# Reshaping a minibinder for a DUF659 domain

The target is a DUF659 domain-containing protein from Cephalotus follicularis, possibly just one domain of it.

Target sequence: MEKAFNVQARENVKSEIARMFYSGGLSFNLTRNPYYVRSYISCANSMIPGFVSPGYNALRTTLLQRERASIERLLQPIKGTWSEKGISVVCDGWSDAQRRPLINFMVASKGGAIFLKVVNTQKEYKDKFYIASLITDTIAEVGPQNVVQVITDNAPVCKSAGAIVEMRYPFIFWTPCVVHTLNLALKNICAAKILRKMRLHMRNVLGLQWFLMMLYL

The site combines a helical stretch rich in methionine and leucine with neighboring strands and loops. The binder is an 88-residue miniprotein with three helices.

Starting binder: GREREIAAELYEDILELMDEFQDKLEEIADDNDDDDNEEFAAEAFEAFQDFQAEAFRKVRKSGLSPEVRRMIKRMFNKLYDAFISDLQ

Predicted structure:
Amino acid sequence: MEKAFNVQARENVKSEIARMFYSGGLSFNLTRNPYYVRSYISCANSMIPGFVSPGYNALRTTLLQRERASIERLLQPIKGTWSEKGISVVCDGWSDAQRRPLINFMVASKGGAIFLKVVNTQKEYKDKFYIASLITDTIAEVGPQNVVQVITDNAPVCKSAGAIVEMRYPFIFWTPCVVHTLNLALKNICAAKILRKMRLHMRNVLGLQWFLMMLYL
Amino acid sequence: GREREIAAELYEDILELMDEFQDKLEEIADDNDDDDNEEFAAEAFEAFQDFQAEAFRKVRKSGLSPEVRRMIKRMFNKLYDAFISDLQ
């Protein structure tokens, strides 16, 4: 009796959730959001009489402000470590659902990445000077003394902007990200051999180049 | 001279950081149960970025001249090329 009743109740909830997606035009990728899963588990496991789901106005105003403040408080200890660990500023371009050209800025440090901001570039001529200005503004926001490198994609305009940034900040280096263009041949069965070769290769490169520098000194 | 002594000590620090990076790559490869090359590439690149960031912080704090620091940056460009070449 109880087991059969629980099966029907679970199926009814699944139907309501599915109808929400279909009638609201929601992206199915929302099901991969951890808060999608956590919110339903919390409701299912709680006996909270009188609970009312948050409404449109609360989500746009009071809840949004509260969650922003909570996130900022959680981020303060991490930001306090930036001077010791050195940070990378990561710049990545993409388009949203309305095809607006956006540039994301993030901070990467040992152990994780933190979102900084998104810049809408729809009305901008994105030459090297404009991109460099966005990067240098971001460096100023996070503290140039904390930044050791800037990472962008490998597009020619980004490489040129990186050179401008390096001229302005001699202690900050530009590094291209090429992950999406790599044609990796790695397979599980070959990984150990490839990594052993790489360890020796990189040691030889560093050792030779450092030796040549020491001769110059 | 003083720069030579600083560079010698920095070399040992960078070797240690590079060994840590290589150990991390082995961990990433061991944890790659699904043989997902794109996931491995993303994690490997992140590990290399962390290695560079730690090394560049040490270079910045070292007191080495700007000319010597640019030489070290060029070395890291070569290390990056080696890293990418060996993954392909």

Every structure and every effect on binding here comes from computation, not experiment. Each candidate is compared with the baseline, the best design so far. Changed residues belong to the binder, and the partners they contact belong to the target.

## Q22->E, F40->M and E67->P

What happens when each helix takes a change?

Prediction: The combination is harmful, and the starting design remains the baseline. Originally Q22 lies against M198 and R199, F40 touches L186, and E67 hydrogen-bonds to Y216. The candidate cannot be placed reliably, so its contacts are unknown. Proline may disturb helix 3, but that is not tested alone.

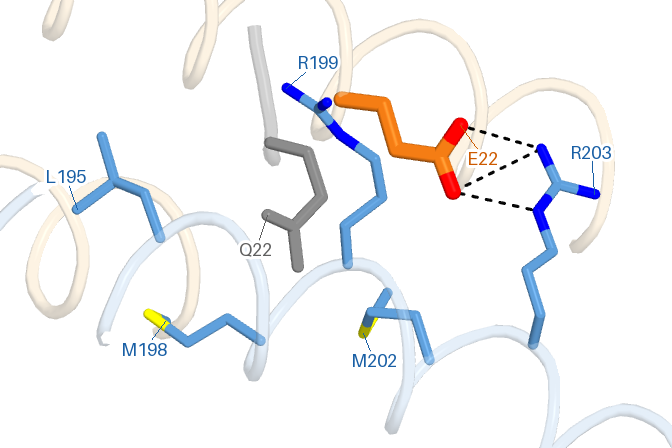
Q22->E near target M198, R199 and M202, with the old side chain gray, the new one orange and target residues blue. Each close-up shows one of several predicted models, with close polar atoms joined by dashes; the text follows the consensus of the predictions, so the two can differ.

## N32->S, D50->V and Y80->F

How does the binder fare with less polar side chains?

Prediction: These changes are expected to be harmless, though they are not kept. Loop position 32 has no lasting partner either way, and V50 meets K110 more fully than aspartate does. F80 gives up tyrosine's hydrogen bond to the P176 backbone and rests on V178, suggesting that this bond is dispensable.

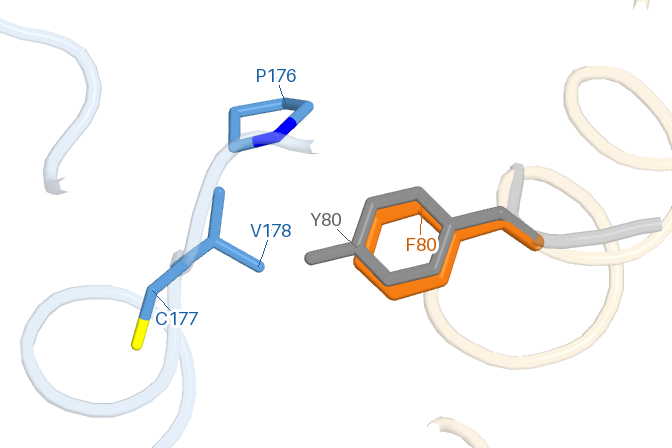
Y80->F beside target P176, C177 and V178.

## A29->N, Q52->L and E54->K

What follows from altering polarity and reversing a charge?

Prediction: The set is very harmful and is dropped. In the baseline, A29 grazes A191 and L195, Q52 hydrogen-bonds to Q149 and T175, and E54 forms a salt bridge with K110. Lysine at 54 could repel K110, but with no trustworthy model of the complex, the cause stays open.

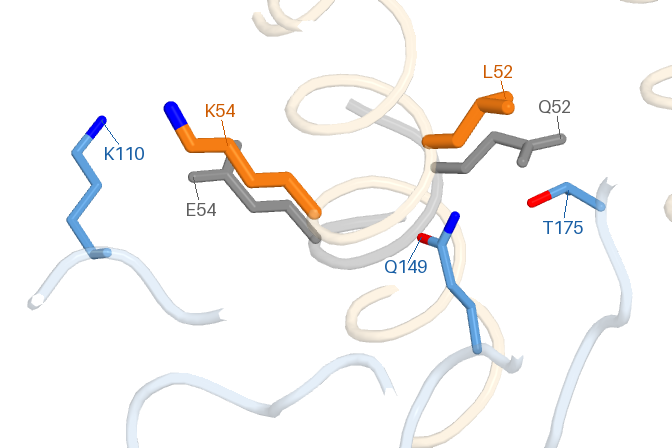
Q52->L and E54->K with target K110, Q149 and T175.

## N37->D, F45->I and Q52->D

Can helix 2 take added acids and a smaller hydrophobic residue?

Prediction: Together they are expected to hurt, so the baseline stays. N37 normally bonds to the L186 backbone, F45 covers I151, C177 and V179, and Q52 bonds to Q149 and T175. Aspartate cannot donate hydrogen bonds as these amides can, which might matter, but the candidate's placement is too uncertain to tell.

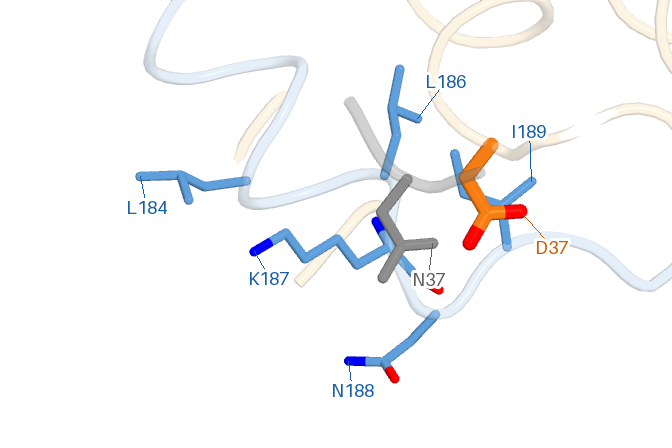
N37->D near target L184, L186, K187 and N188.

## R57->F

What does an aromatic ring do in place of this helix 2 arginine?

Prediction: The change is helpful, and it enters the baseline. R57 only skims S83, E84, K85, G86 and V148, whereas F57 settles against all of them. A flat, rigid ring probably covers this patch better than a flexible charged chain, especially where glycine leaves the backbone exposed.

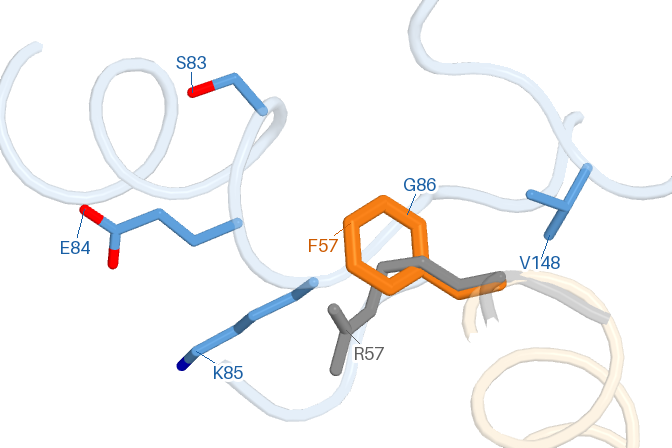
R57->F with target S83, E84, K85, G86 and V148.

## E26->W, N37->V and F45->V

What comes of a tryptophan in helix 1 and valines in helix 2?

Prediction: The trio is harmless but offers no gain, and is set aside. W26 trades a salt bridge with R199 for contact with A192 and L195. V37 still touches L184, and V45 still touches V179. The new hydrophobic contact may offset the lost charge pair.

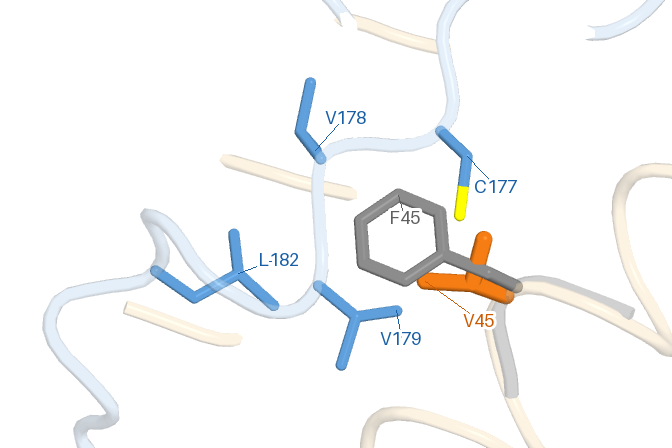
F45->V beside target C177, V178, V179 and L182.

## Q52->L and M75->I

How do branched hydrophobic residues suit helices 2 and 3?

Prediction: The pair is expected to help, and both changes are carried forward. L52 rests against T175, giving up glutamine's hydrogen bonds to it and Q149. I75 keeps methionine's partners, Q209, W210 and M213. Elsewhere, binder F56 reaches T175 and binder K73 pairs with E166.

Closer hydrophobic packing may explain the gain, though neither change can be credited alone. Q52->L also appeared in a very harmful set, so the accompanying changes matter.

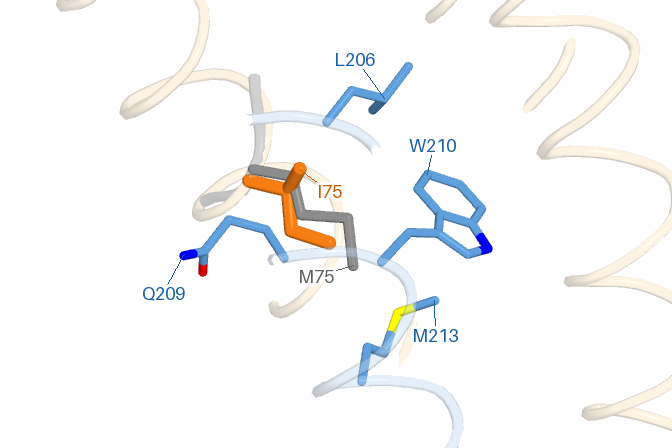
M75->I among target L206, Q209, W210 and M213.

## F45->Y

What does a single added hydroxyl do?

Prediction: It is harmful, and F45 stays. Phenylalanine sits on V178, V179 and L182. Tyrosine bonds to the P176 backbone and exchanges V178 for C177, while binder L52 loses T175. Since valine was tolerated here among other changes, this spot may prefer a nonpolar side chain without requiring a ring.

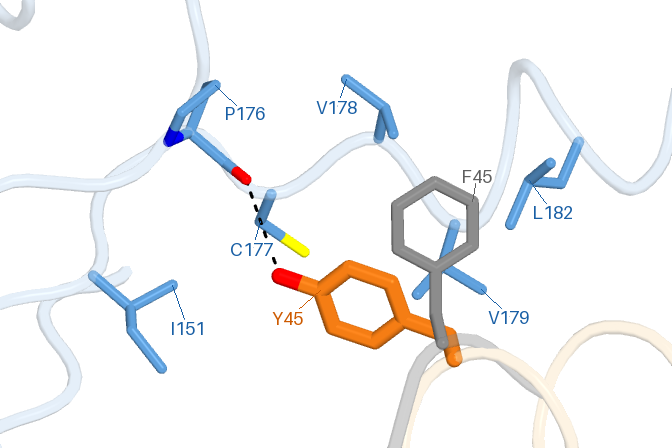
F45->Y with target P176, C177, V178, V179 and L182.

## D33->Q, L79->H and Q88->L

What if a helix 3 leucine turns polar while loop residues change?

Prediction: This is expected to hurt badly, and nothing is kept. Position 33 stays clear of the target, and residue 88 moves from L182 to T181. H79 retains leucine's contacts with M202 and V205 and bonds to the H201 backbone. Burying a polar ring there may be costly, though helix 1 also loses contacts, including the bridge from binder D19 to R199.

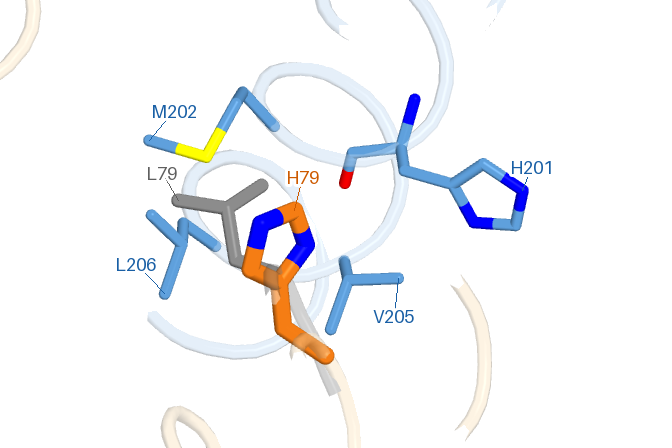
L79->H near target H201, M202, V205 and L206.

## D19->S, L52->F and R69->N

How does removing charges combine with a larger residue at 52?

Prediction: The combination is harmful and is discarded. S19 loses aspartate's salt bridges to R199 and R203. F52 merely brushes Q149 and T175, despite being larger than the leucine that rests on T175. N69 engages the P170 backbone and F171, which arginine hardly reaches. The lost charge pairing is a plausible cause.

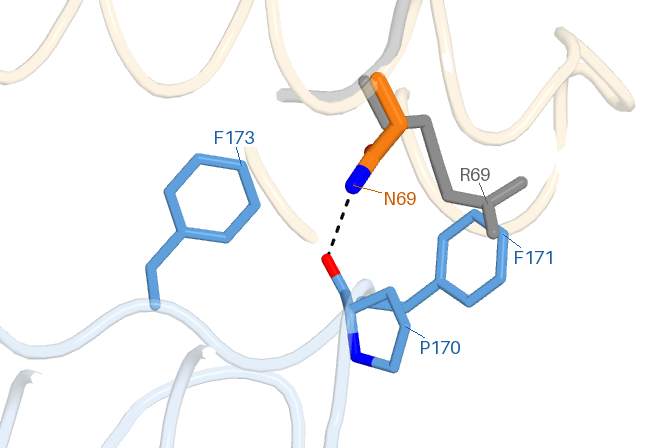
R69->N beside target P170, F171 and F173.

## I14->V and L87->F

Does the size of these hydrophobic residues matter?

Prediction: Resizing both is expected to hurt, leaving the baseline as it is. V14 keeps isoleucine's partners, L206 and W210. F87 holds only M198, whereas leucine also reaches L182 and L184. The ring may fit this recess poorly, although the shorter valine could contribute.

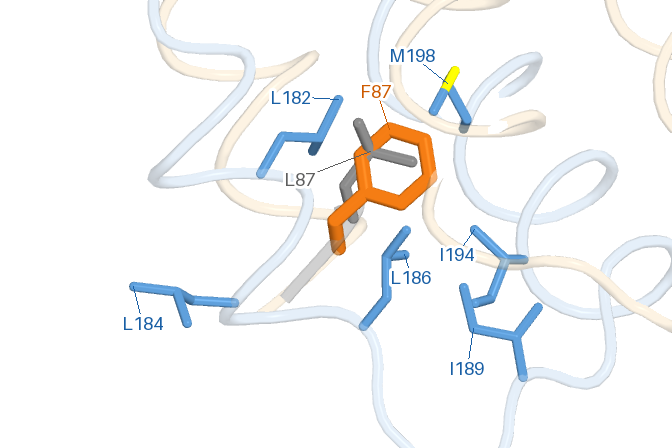
L87->F among target L182, L184, I194 and M198.

## F56->Q and D86->P

What happens with an amide in helix 2 and a proline late in helix 3?

Prediction: The pair is very harmful and is not adopted. F56 spans V148, Q149, F173 and T175, but glutamine retains only F173. P86 touches K197 and M198 and lacks aspartate's hydrogen bond to H201. Either loss could matter, as could proline's strain on the helix.

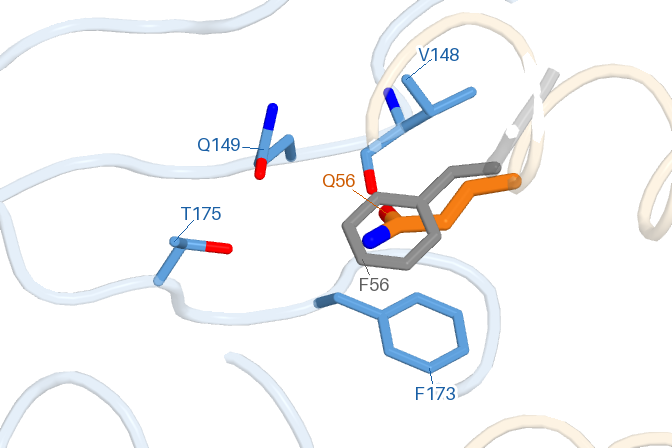
F56->Q with target V148, Q149, F173 and T175.

## Y11->F, A53->R and R69->V

What results from removing a hydroxyl, adding one arginine and replacing another?

Prediction: The set is helpful, and all of it joins the baseline. F11 keeps tyrosine's contacts with L206, G207 and W210. R53 stretches across G86, I87, A108 and S109, where alanine offers little contact. V69 nestles against F171 and F173, which arginine only skirts. Better coverage at 53 and 69 is a likely explanation, but their shares cannot be separated.

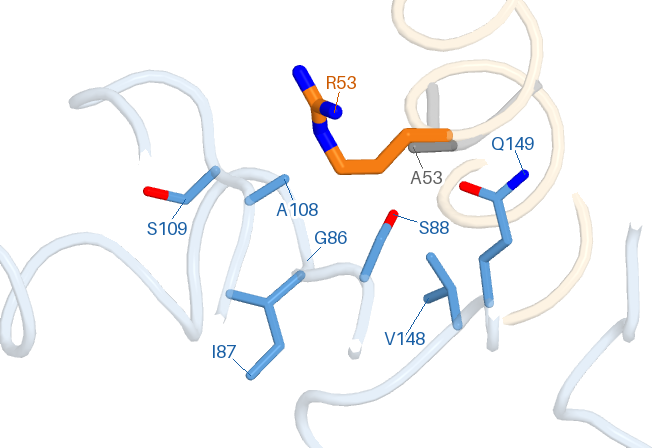
A53->R near target G86, I87, A108 and S109.

## F45->Y, F56->M and D86->S

How does tyrosine at 45 fare alongside methionine and serine?

Prediction: This candidate is expected to hurt greatly and is dropped. Y45 keeps V179 and gains L182 but leaves C177 and V178. M56 holds V148 and F173 while losing Q149 and T175, and S86 keeps M198 but loses H201. Tyrosine was already harmful alone, and the other losses may add to that.

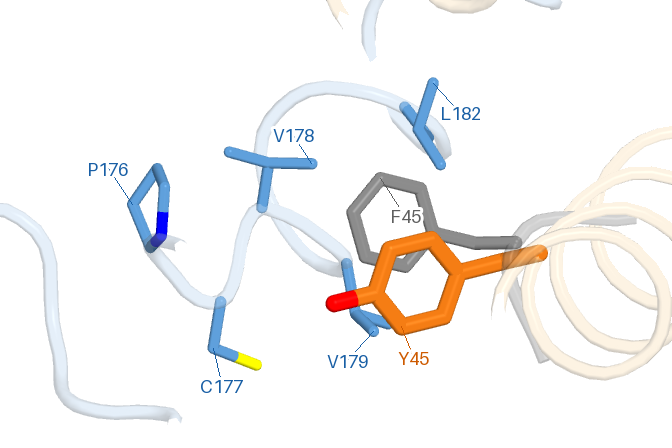
F45->Y beside target C177, V178, V179 and L182.

## Q22->L

Does this helix 1 position need a polar side chain?

Prediction: The swap is harmless, and the baseline keeps Q22. Glutamine lies along R199, and leucine adds M198 with no clear benefit. The position seems to supply simple surface contact that either neutral residue can provide.

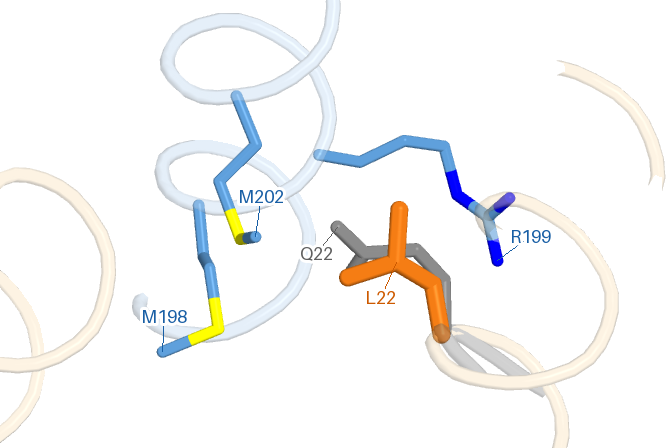
Q22->L with target M198, R199 and M202.

## E38->Q, R53->E and D86->L

What follows when two acids turn neutral and an arginine turns acidic?

Prediction: The combination is very harmful, so the baseline stands. Q38 loses glutamate's faint contact with N183. E53 bonds to S88 but abandons arginine's reach across G86, I87, A108 and S109. L86 spreads over K197, M198, H201 and M202, yet cannot hydrogen-bond to H201. The added hydrophobic contact apparently fails to repay these losses.

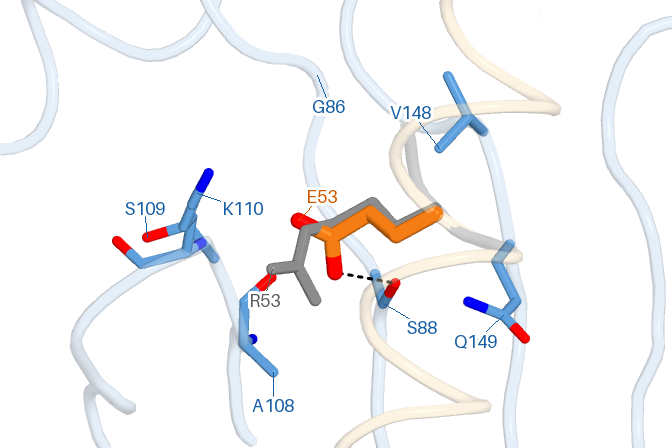
R53->E near target G86, S88, A108 and S109.

## What the target wants

The best design carries Y11->F, Q52->L, A53->R, R57->F, R69->V and M75->I. It is predicted to bind far better than the start, with a confidently modelled interface.

Final binder: GREREIAAELFEDILELMDEFQDKLEEIADDNDDDDNEEFAAEAFEAFQDFLREAFFKVRKSGLSPEVVRMIKRIFNKLYDAFISDLQ

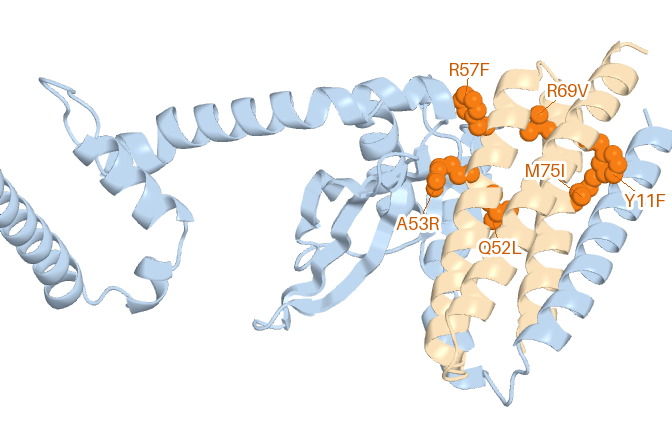
The final complex, with the target pale blue, the binder pale orange and side chains that differ from the start as orange spheres.

Along the target's helical stretch, the predictions favor hydrophobic binder residues: F11, I14, M18, I75, L79, F83 and L87 cover a surface that includes M198, M202, L206 and W210. Binder acids D19, D23 and E26 complement target R199, with D19 also reaching R203, although E26 appears replaceable.

On the strands and loops, they favor broad side chains at binder F56 and F57, a long one at R53, and nonpolar ones at 45 and 69. The clearest single gain comes from F57, against target S83 to G86 and V148. Binder D86 looks worth keeping for its hydrogen bond to target H201. Every candidate replacing D86 or F56 is predicted to be very harmful, though always with other changes present.

The predictions argue directly against tyrosine at binder position 45. More tentatively, they disfavor helix prolines, histidine at 79, phenylalanine at 87, an acid at 53 and loss of the charge at 19. A new hydrogen bond does not by itself promise better predicted binding, and close nonpolar coverage is the more promising guide.